# Side-chain requirements of a minibinder against 3-dehydroquinate dehydratase

The target is 3-dehydroquinate dehydratase, the enzyme that converts 3-dehydroquinate to 3-dehydroshikimate. The site considered here comprises a β-strand with backbone groups available for pairing, the loops around it, and the face of a neighbouring helix. All structures and binding outcomes described are computed, and none comes from an experiment.

Target sequence: MKRVMILNGPNLNMLGIREPHIYGTTTLAEVNASCEEAAAKLGLKLAFHQSNHEGVLVDLIQSARQDADAIVINPAGLSFTSVSIMDAIKTFEGPVLEVHISNIHARDEYHRHSKISFVATGVICGLGPFGYIAALHAIANMK

Starting design, a 67-residue minibinder: SVSFSDLSEDVRELAEFLMRLLREYAENNDKDGEIFFRFENGRSFWLEPDKIRWRVPDGKEGEEKLN

Structure prediction before any mutation:
């Protein structure tokens, strides 16, 4: 049974309230529930976290070295600024999938400007909250 | 030019699986999402609802439009 750590960066605790015309009305709690439902069907075990603090996310990524087989991370605004998260991800040897709810990376050129994308195994954007589900399916189908 | 079959079996199977998920989602949600994966063996793919692009070792690339 693969263990997946799902990490959510700053302001994602406001999902469903903030800019619903861009991000929709789904809350992070509803994302978590959907992920748990998918994980049960896929035979995955989840740990689900959110923090507004870069250092907390770094600590969680480091703990994933012992506690997880794969990481799904929506780094939010830290995608473009955090060398610290990028460096933490480099220490993890399993798949790391970066998720963004909106397509904030227009085609190929913009998703290459996220610092996390330089070290992530995969990037999924523009699928709304379904991007998390797609990431879980990918992990379940990777060898 | 580089064929999609040159991606290796595991990478190709993942790309085809994720393309099915992406197209099903796009059909039902009017979204322009995309998926990119990069592997240690120098292979990568890019998926959009109507297009797949890929790269193999040595940086050679291919593309296929889907309908």
């Amino acid at each position: 049974m693969k263990r997946v750590m799902i990490l959510n960066g700053p302001n994602l605790n406001m999902l469903g309230i903030r800019e619903p015309h861009i991000y929709g009305t789904t809350t992070l709690a509803e994302v978590n529930a959907s992920c748990e439902e998918a994980a049960a069907k896929l035979g995955l075990k989840l740990a689900f976290h959110q923090s507004n603090h870069e250092g907390v996310l770094v600590d969680l990524i480091q703990s994933a070295r012992q506690d997880a087989d794969a990481i799904v991370i929506n780094p939010a605004g830290l995608s473009f600024t955090s060398v610290s998260i990028m460096d933490a991800i480099k220490t993890f040897e399993g798949p790391v999938l970066e998720v963004h709810i909106s397509n904030i990376h227009a085609r190929d050129e913009y998703h290459r400007h996220s610092k996390i994308s330089f070290v992530a195994t995969g990037v999924i954007c523009g699928l709304g909250p379904f991007g998390y589900i797609a990431a879980l399916h990918a992990i379940a189908n990777m060898k | 030019s580089v064929s999609f079959s040159d991606l290796s079996e595991d990478v190709r199977e993942l790309a085809e699986f994720l393309m099915r998920l992406l197209r099903e989602y796009a059909e039902n949600n009017d979204k322009d999402g995309e998926i990119f994966f990069r592997f240690e063996n120098g292979r990568s793919f890019w998926l959009e609802p109507d297009k797949i692009r890929w790269r193999v070792p040595d940086g050679k690339e291919g593309e296929e439009k889907l309908n």

In the starting model, the binder's first helix lays Leu14, Phe17, Leu18, Leu21, Leu22 and Tyr25 across a target surface running from Leu127 to Met142. The binder's first strand, from Glu34 to Arg38, pairs with the target backbone at Cys125, Val123 and Thr121. Each variant is made from the running best and compared with it.

## The first helix and the paired strand

The first variant, p.Leu22Ala, shortens a binder leucine that rests against target Leu127. Predicted binding is far weaker, and the starting design is retained. The variant cannot be placed on the target with confidence, so its contacts are unknown. A lone methyl group may be too small to fill this space beside the helix.

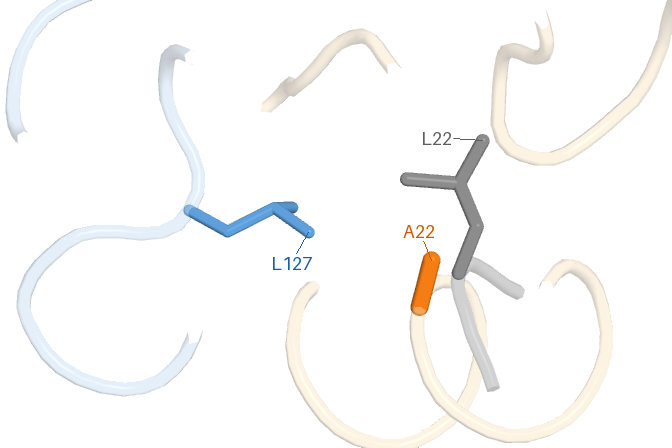
The p.Leu22Ala change beside target Leu127, with the old side chain in gray, the new one in orange and the target in blue. These views use one predicted model apiece and draw its polar contacts as dashes; the discussion ignores those that don't recur across predictions.

In p.Leu22Val/p.Glu34Phe, the same leucine is replaced together with binder Glu34, whose backbone pairs with target Cys125. Predicted binding is essentially unchanged, and neither change is kept. Val22 only grazes Leu127, which binder Ile35 now contacts. Phe34 preserves the pairing and lies against target Asn103, His105, Val123 and Cys125. The added packing may offset a loss at position 22, although the two effects cannot be separated.

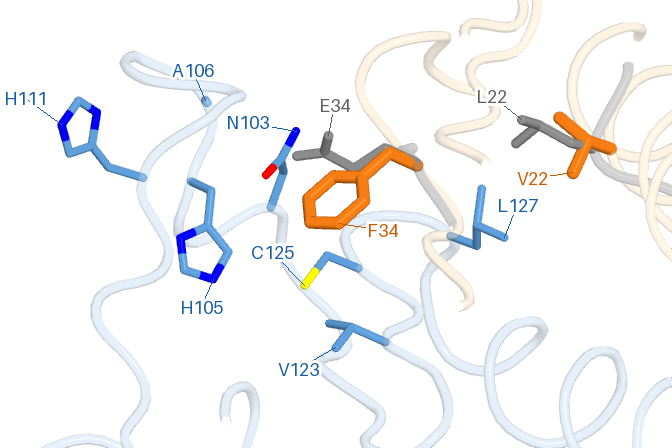
The p.Leu22Val/p.Glu34Phe changes among target residues including Asn103, His105, Val123, Cys125 and Leu127.

Binder Tyr25 touches target Leu127 and Phe130 and donates a hydrogen bond to the Leu127 backbone. Its replacement, p.Tyr25Trp, is predicted to strengthen binding and enters the running best. Trp25 touches both residues but lacks the hydrogen bond. The broader indole ring probably covers this hydrophobic patch well enough to outweigh that loss.

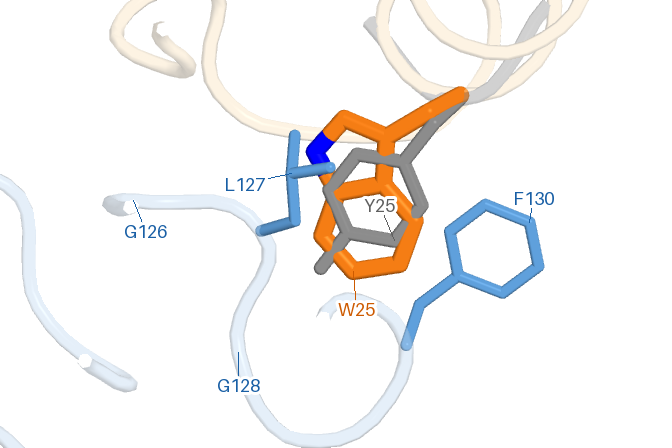
The p.Tyr25Trp change with target Gly126, Leu127, Gly128 and Phe130.

The change p.Phe39Ile alters a residue of the binder's first strand that has only marginal contact with target Met142. The variant is far inferior by the score and is discarded. No reliable bound arrangement emerges. So slight an original contact does not explain the result; the aromatic ring may instead support the binder's own fold.

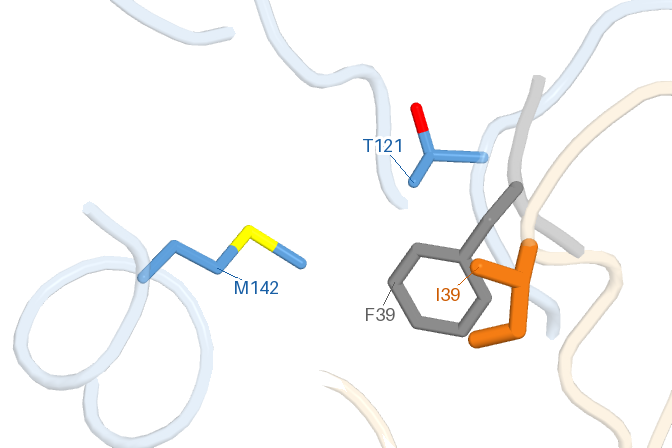
The p.Phe39Ile change near target Thr121 and Met142.

In the running best, binder Glu34 lies against target Asn103 and hydrogen-bonds to His105, besides pairing with Cys125. With p.Glu34His, predicted binding stays about level, so glutamate remains. His34 keeps the pairing and the bond to His105 while packing against His105 and Cys125, which suggests that a negative charge is not required here.

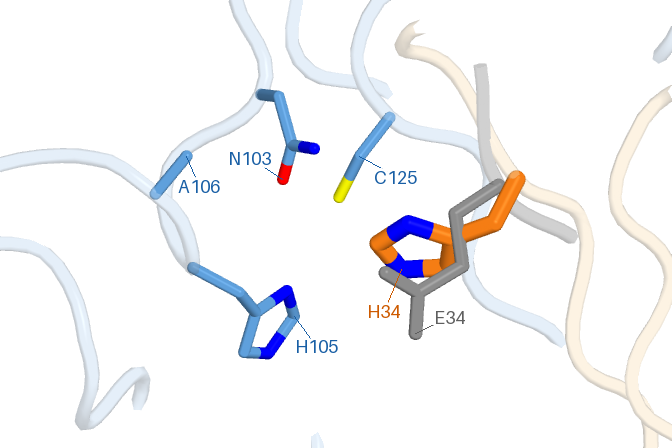
The p.Glu34His change with target Asn103, His105, Ala106 and Cys125.

The variant p.Leu18Ile exchanges the binder leucine covering target Ala138 for its isomer. Predicted binding is sharply reduced, and Leu18 stays. Ile18 still reaches Ala138; elsewhere, binder Glu34 loses its bond to target His105, and binder Trp46 gains contact with target His111. These shifts hardly account for so large an effect. Branching at the β-carbon, which suits helices less well, may disturb how this helix sits.

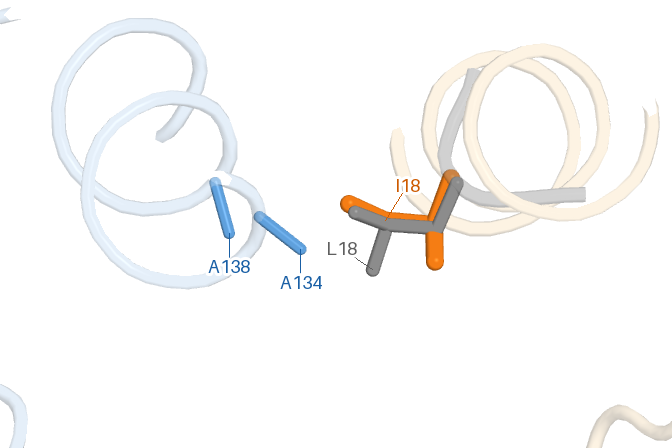
The p.Leu18Ile change opposite target Ala134 and Ala138.

## The helix face opposite target His137 and Asn141

The change p.Phe17Leu replaces a binder ring that lies across target His137 and Asn141. It is predicted to boost binding and is carried forward alongside Trp25. Leu17 holds both contacts, while binder Leu14 now reaches target Asn141 and binder Trp25 reaches target Gly128. Gains on both sides of position 17 suggest that a less bulky residue lets the whole helix settle closer.

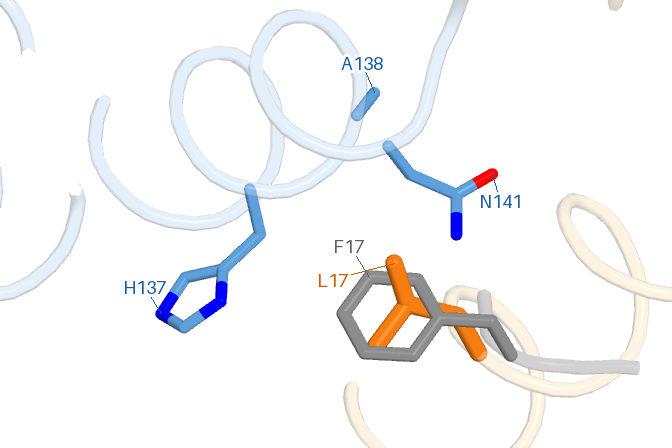
The p.Phe17Leu change with target His137, Ala138 and Asn141.

Next, p.Leu17Val shortens the new leucine, which touches the same histidine and asparagine. Predicted binding is weaker, and the running best stands. Val17 scarcely reaches either residue, and the contacts just acquired by binder Leu14 and Trp25 disappear. Valine is probably too short, and its low helix propensity may add to the cost.

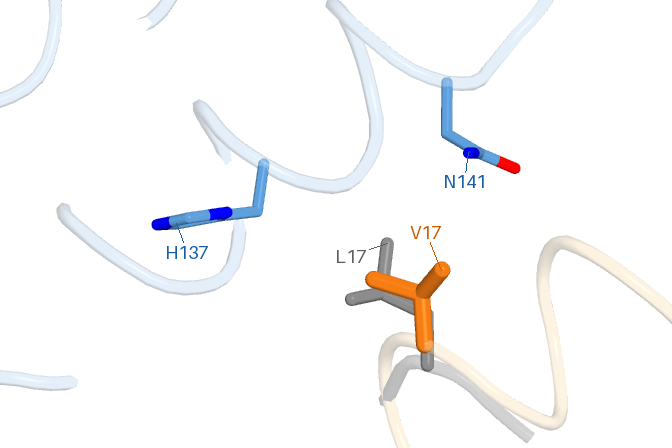
The p.Leu17Val change facing target His137 and Asn141.

With p.Leu17Ala, a small, helix-favoring residue takes leucine's place against His137 and Asn141. The variant is inferior by the score and is set aside. Ala17 retains only a faint contact with Asn141, and binder Leu14 and Trp25 lose the same contacts as before. Helix propensity alone therefore seems insufficient: leucine appears to supply the necessary reach without the bulk of phenylalanine.

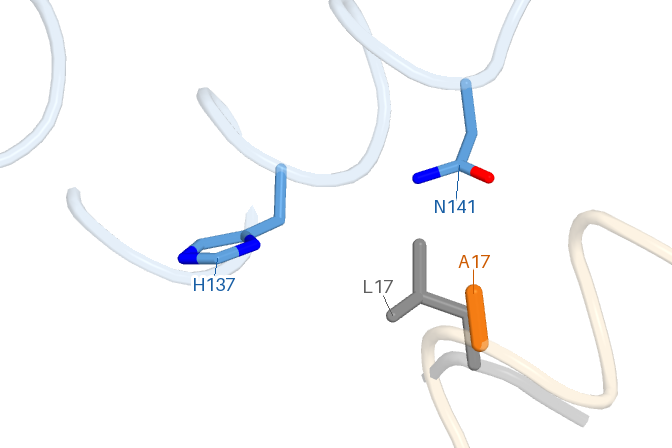
The p.Leu17Ala change beside target His137 and Asn141.

## The binder's strands and the loop after its first helix

The variant p.Phe36Ser/p.Arg43Glu changes binder Phe36, whose backbone pairs with target Val123, and binder Arg43, which has no persistent target contact. Predicted binding is improved, and both changes join the running best. Ser36 maintains the pairing, and Glu43 remains off the interface. Binder Glu34 gains a hydrogen bond to target Asn103, while binder Arg38 trades a bond to the target backbone at Ser117 for one at Phe118. A small adjustment of the strand or the altered charge could be responsible, but neither change can be credited alone.

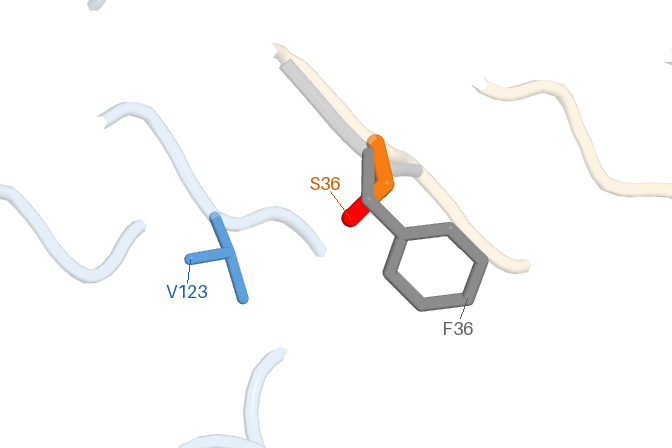
The p.Phe36Ser change next to target Val123.

Binder Glu34 now hydrogen-bonds to both target Asn103 and His105. Replacing it through p.Glu34Thr makes little difference to predicted binding, and the change is not adopted. Thr34 retains only the backbone pairing with target Cys125. The lost bonds may be worth little in competition with water, or threonine's preference for strands may compensate.

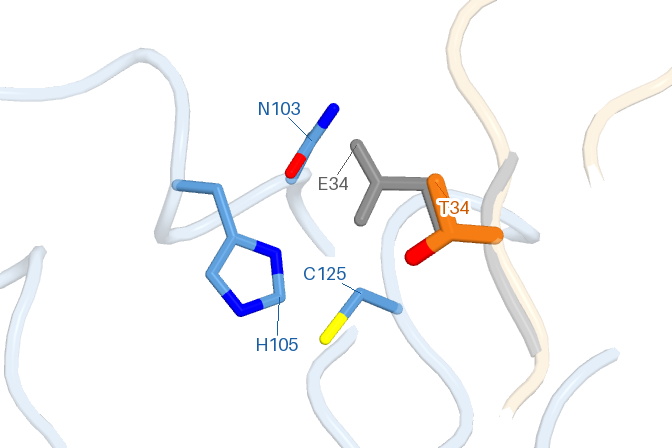
The p.Glu34Thr change with target Asn103, His105 and Cys125.

On the binder's fourth strand, p.Glu64Lys reverses the charge of a residue that makes no lasting contact with the target. The variant is comparable by the score, and Glu64 is kept. Lys64 also stays clear of the target, which probably explains the indifference to charge.

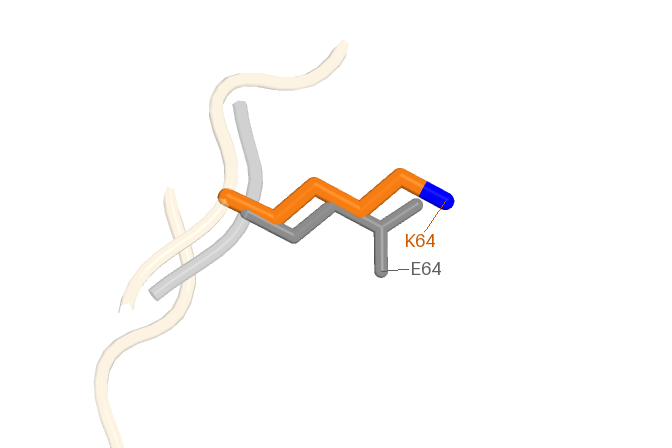
The p.Glu64Lys change, with no target residue near enough to be drawn.

The change p.Gly33Ile adds a side chain to the binder loop where it skims target Cys125, Gly126 and Leu127. It is predicted to diminish binding, so glycine remains. Ile33 packs against Leu127, and binder Glu34 against target His105. However, binder Leu18 parts from target Ala138, Trp25 parts from target Gly128, and Glu34 loses its bond to target Asn103. The added bulk plausibly wedges the helix away, or the loop may need glycine's backbone freedom.

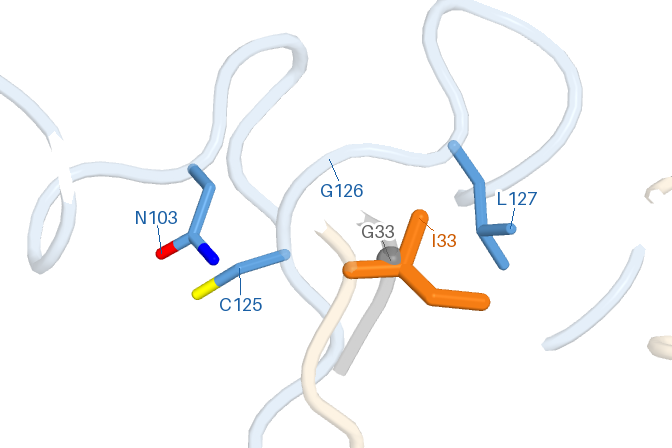
The p.Gly33Ile change among target Asn103, Cys125, Gly126 and Leu127.

The adjacent binder residue, Asp32, hydrogen-bonds through its backbone to target Asn103. After p.Asp32Ser, predicted binding is much the same, and the running best is unaltered. Ser32 makes the same bond, consistent with an interaction that depends little on the side chain.

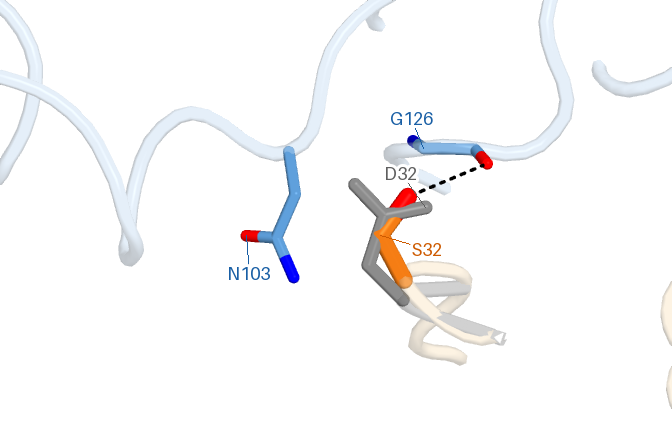
The p.Asp32Ser change near target Asn103 and Gly126.

In p.Glu34Thr/p.Lys60Ser, threonine again replaces the glutamate bonded to target Asn103 and His105, while serine replaces binder Lys60, which has no stable target contact. Predicted binding is effectively unchanged, and neither change is retained. Thr34 once more keeps only its pairing with target Cys125, and Ser60 does not engage the target. Since p.Glu34Thr alone is neutral, the change at position 60 appears neutral too.

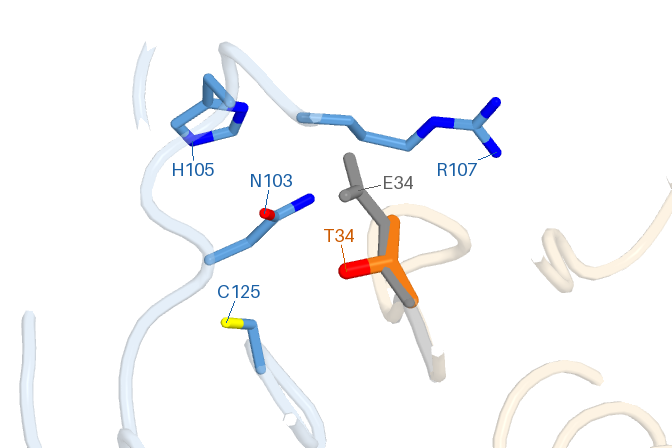
The p.Glu34Thr change with target Asn103, His105, Arg107 and Cys125.

The variant p.Arg38Thr removes a binder side chain that hydrogen-bonds to the backbone of target Phe118, at a position paired with target Thr121. It is about level with the running best by the score, and Arg38 stays. Thr38 preserves the pairing but not the bond to Phe118, and binder Phe37 loses contact with target Ala138. Here again, the main chain seems to matter more than the side chain.

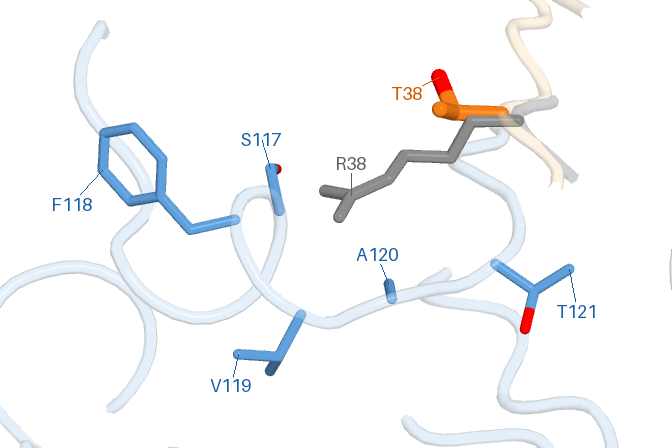
The p.Arg38Thr change alongside target Ser117, Phe118, Val119, Ala120 and Thr121.

## The two ends of the helical contact

The paired changes p.Asp10Ile/p.Phe39Val affect binder residues that lightly brush target Asn141 and Met142, respectively. Predicted binding is reduced, and both are discarded. Neither new residue holds a target contact, and binder Glu34 loses its bond to target Asn103. The result agrees with a preference for phenylalanine over smaller, β-branched residues at position 39, but a cost from Ile10 cannot be excluded.

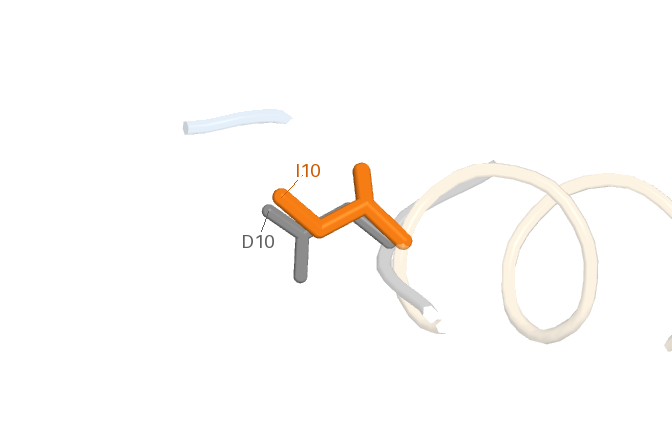
The p.Asp10Ile change, with no target residue within drawing range.

The change p.Leu22Asn puts a polar residue of roughly similar size in place of the binder leucine against target Leu127. Predicted binding is about the same, and leucine is kept. Asn22 makes only glancing contact with Leu127; binder Ile35 loses that residue, and binder Leu18 and Phe37 lose target Ala138. The contacts do not explain this tolerance. Taken with the alanine and valine variants, it hints that some bulk matters more here than hydrophobicity, although the surrounding sequences differ.

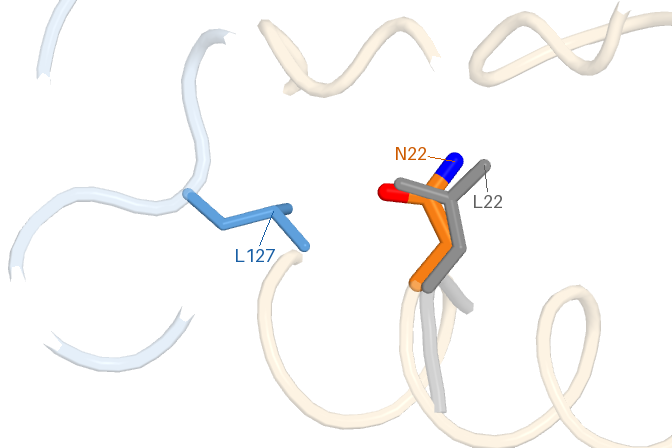
The p.Leu22Asn change beside target Leu127.

## The interface as a whole

The best design overall carries p.Phe17Leu/p.Tyr25Trp/p.Phe36Ser/p.Arg43Glu. It is far superior to the starting design by the score, and its interface is modelled with confidence.

Final sequence: SVSFSDLSEDVRELAELLMRLLREWAENNDKDGEISFRFENGESFWLEPDKIRWRVPDGKEGEEKLN

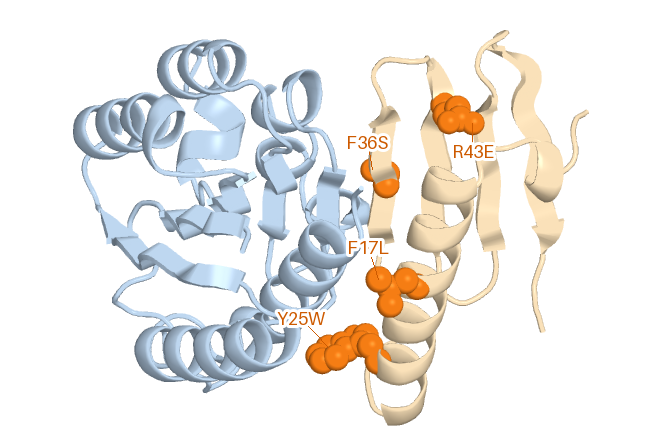
The whole final complex, with the target in pale blue, the binder in pale orange and the side chains that differ from the start as orange spheres.

The predictions favor a binder that combines a closely fitted hydrophobic helix with a strand paired to target Thr121, Val123 and Cys125. On the helix, they favor leucine at position 17 against target His137 and Asn141, leucine at 18 over Ala138, and tryptophan at 25 over Leu127 and Phe130. Position 22 appears to need more than a methyl group. Binder Leu14, Leu21, Ile35 and Phe37 supply further nonpolar packing, although no variant tests them.

Binder positions 32, 34, 36 and 38 keep their backbone hydrogen bonds through each replacement tried and appear to allow more choice of side chain. Ser36 and Glu43 are favored as a pair, whereas the charge changes at positions 60 and 64 offer no predicted gain. The predictions argue against short residues at 17, isoleucine at 18, alanine at 22, a bulky replacement for Gly33, and exchanging the ring of Phe39 for a β-branched side chain, even though that ring scarcely meets the target.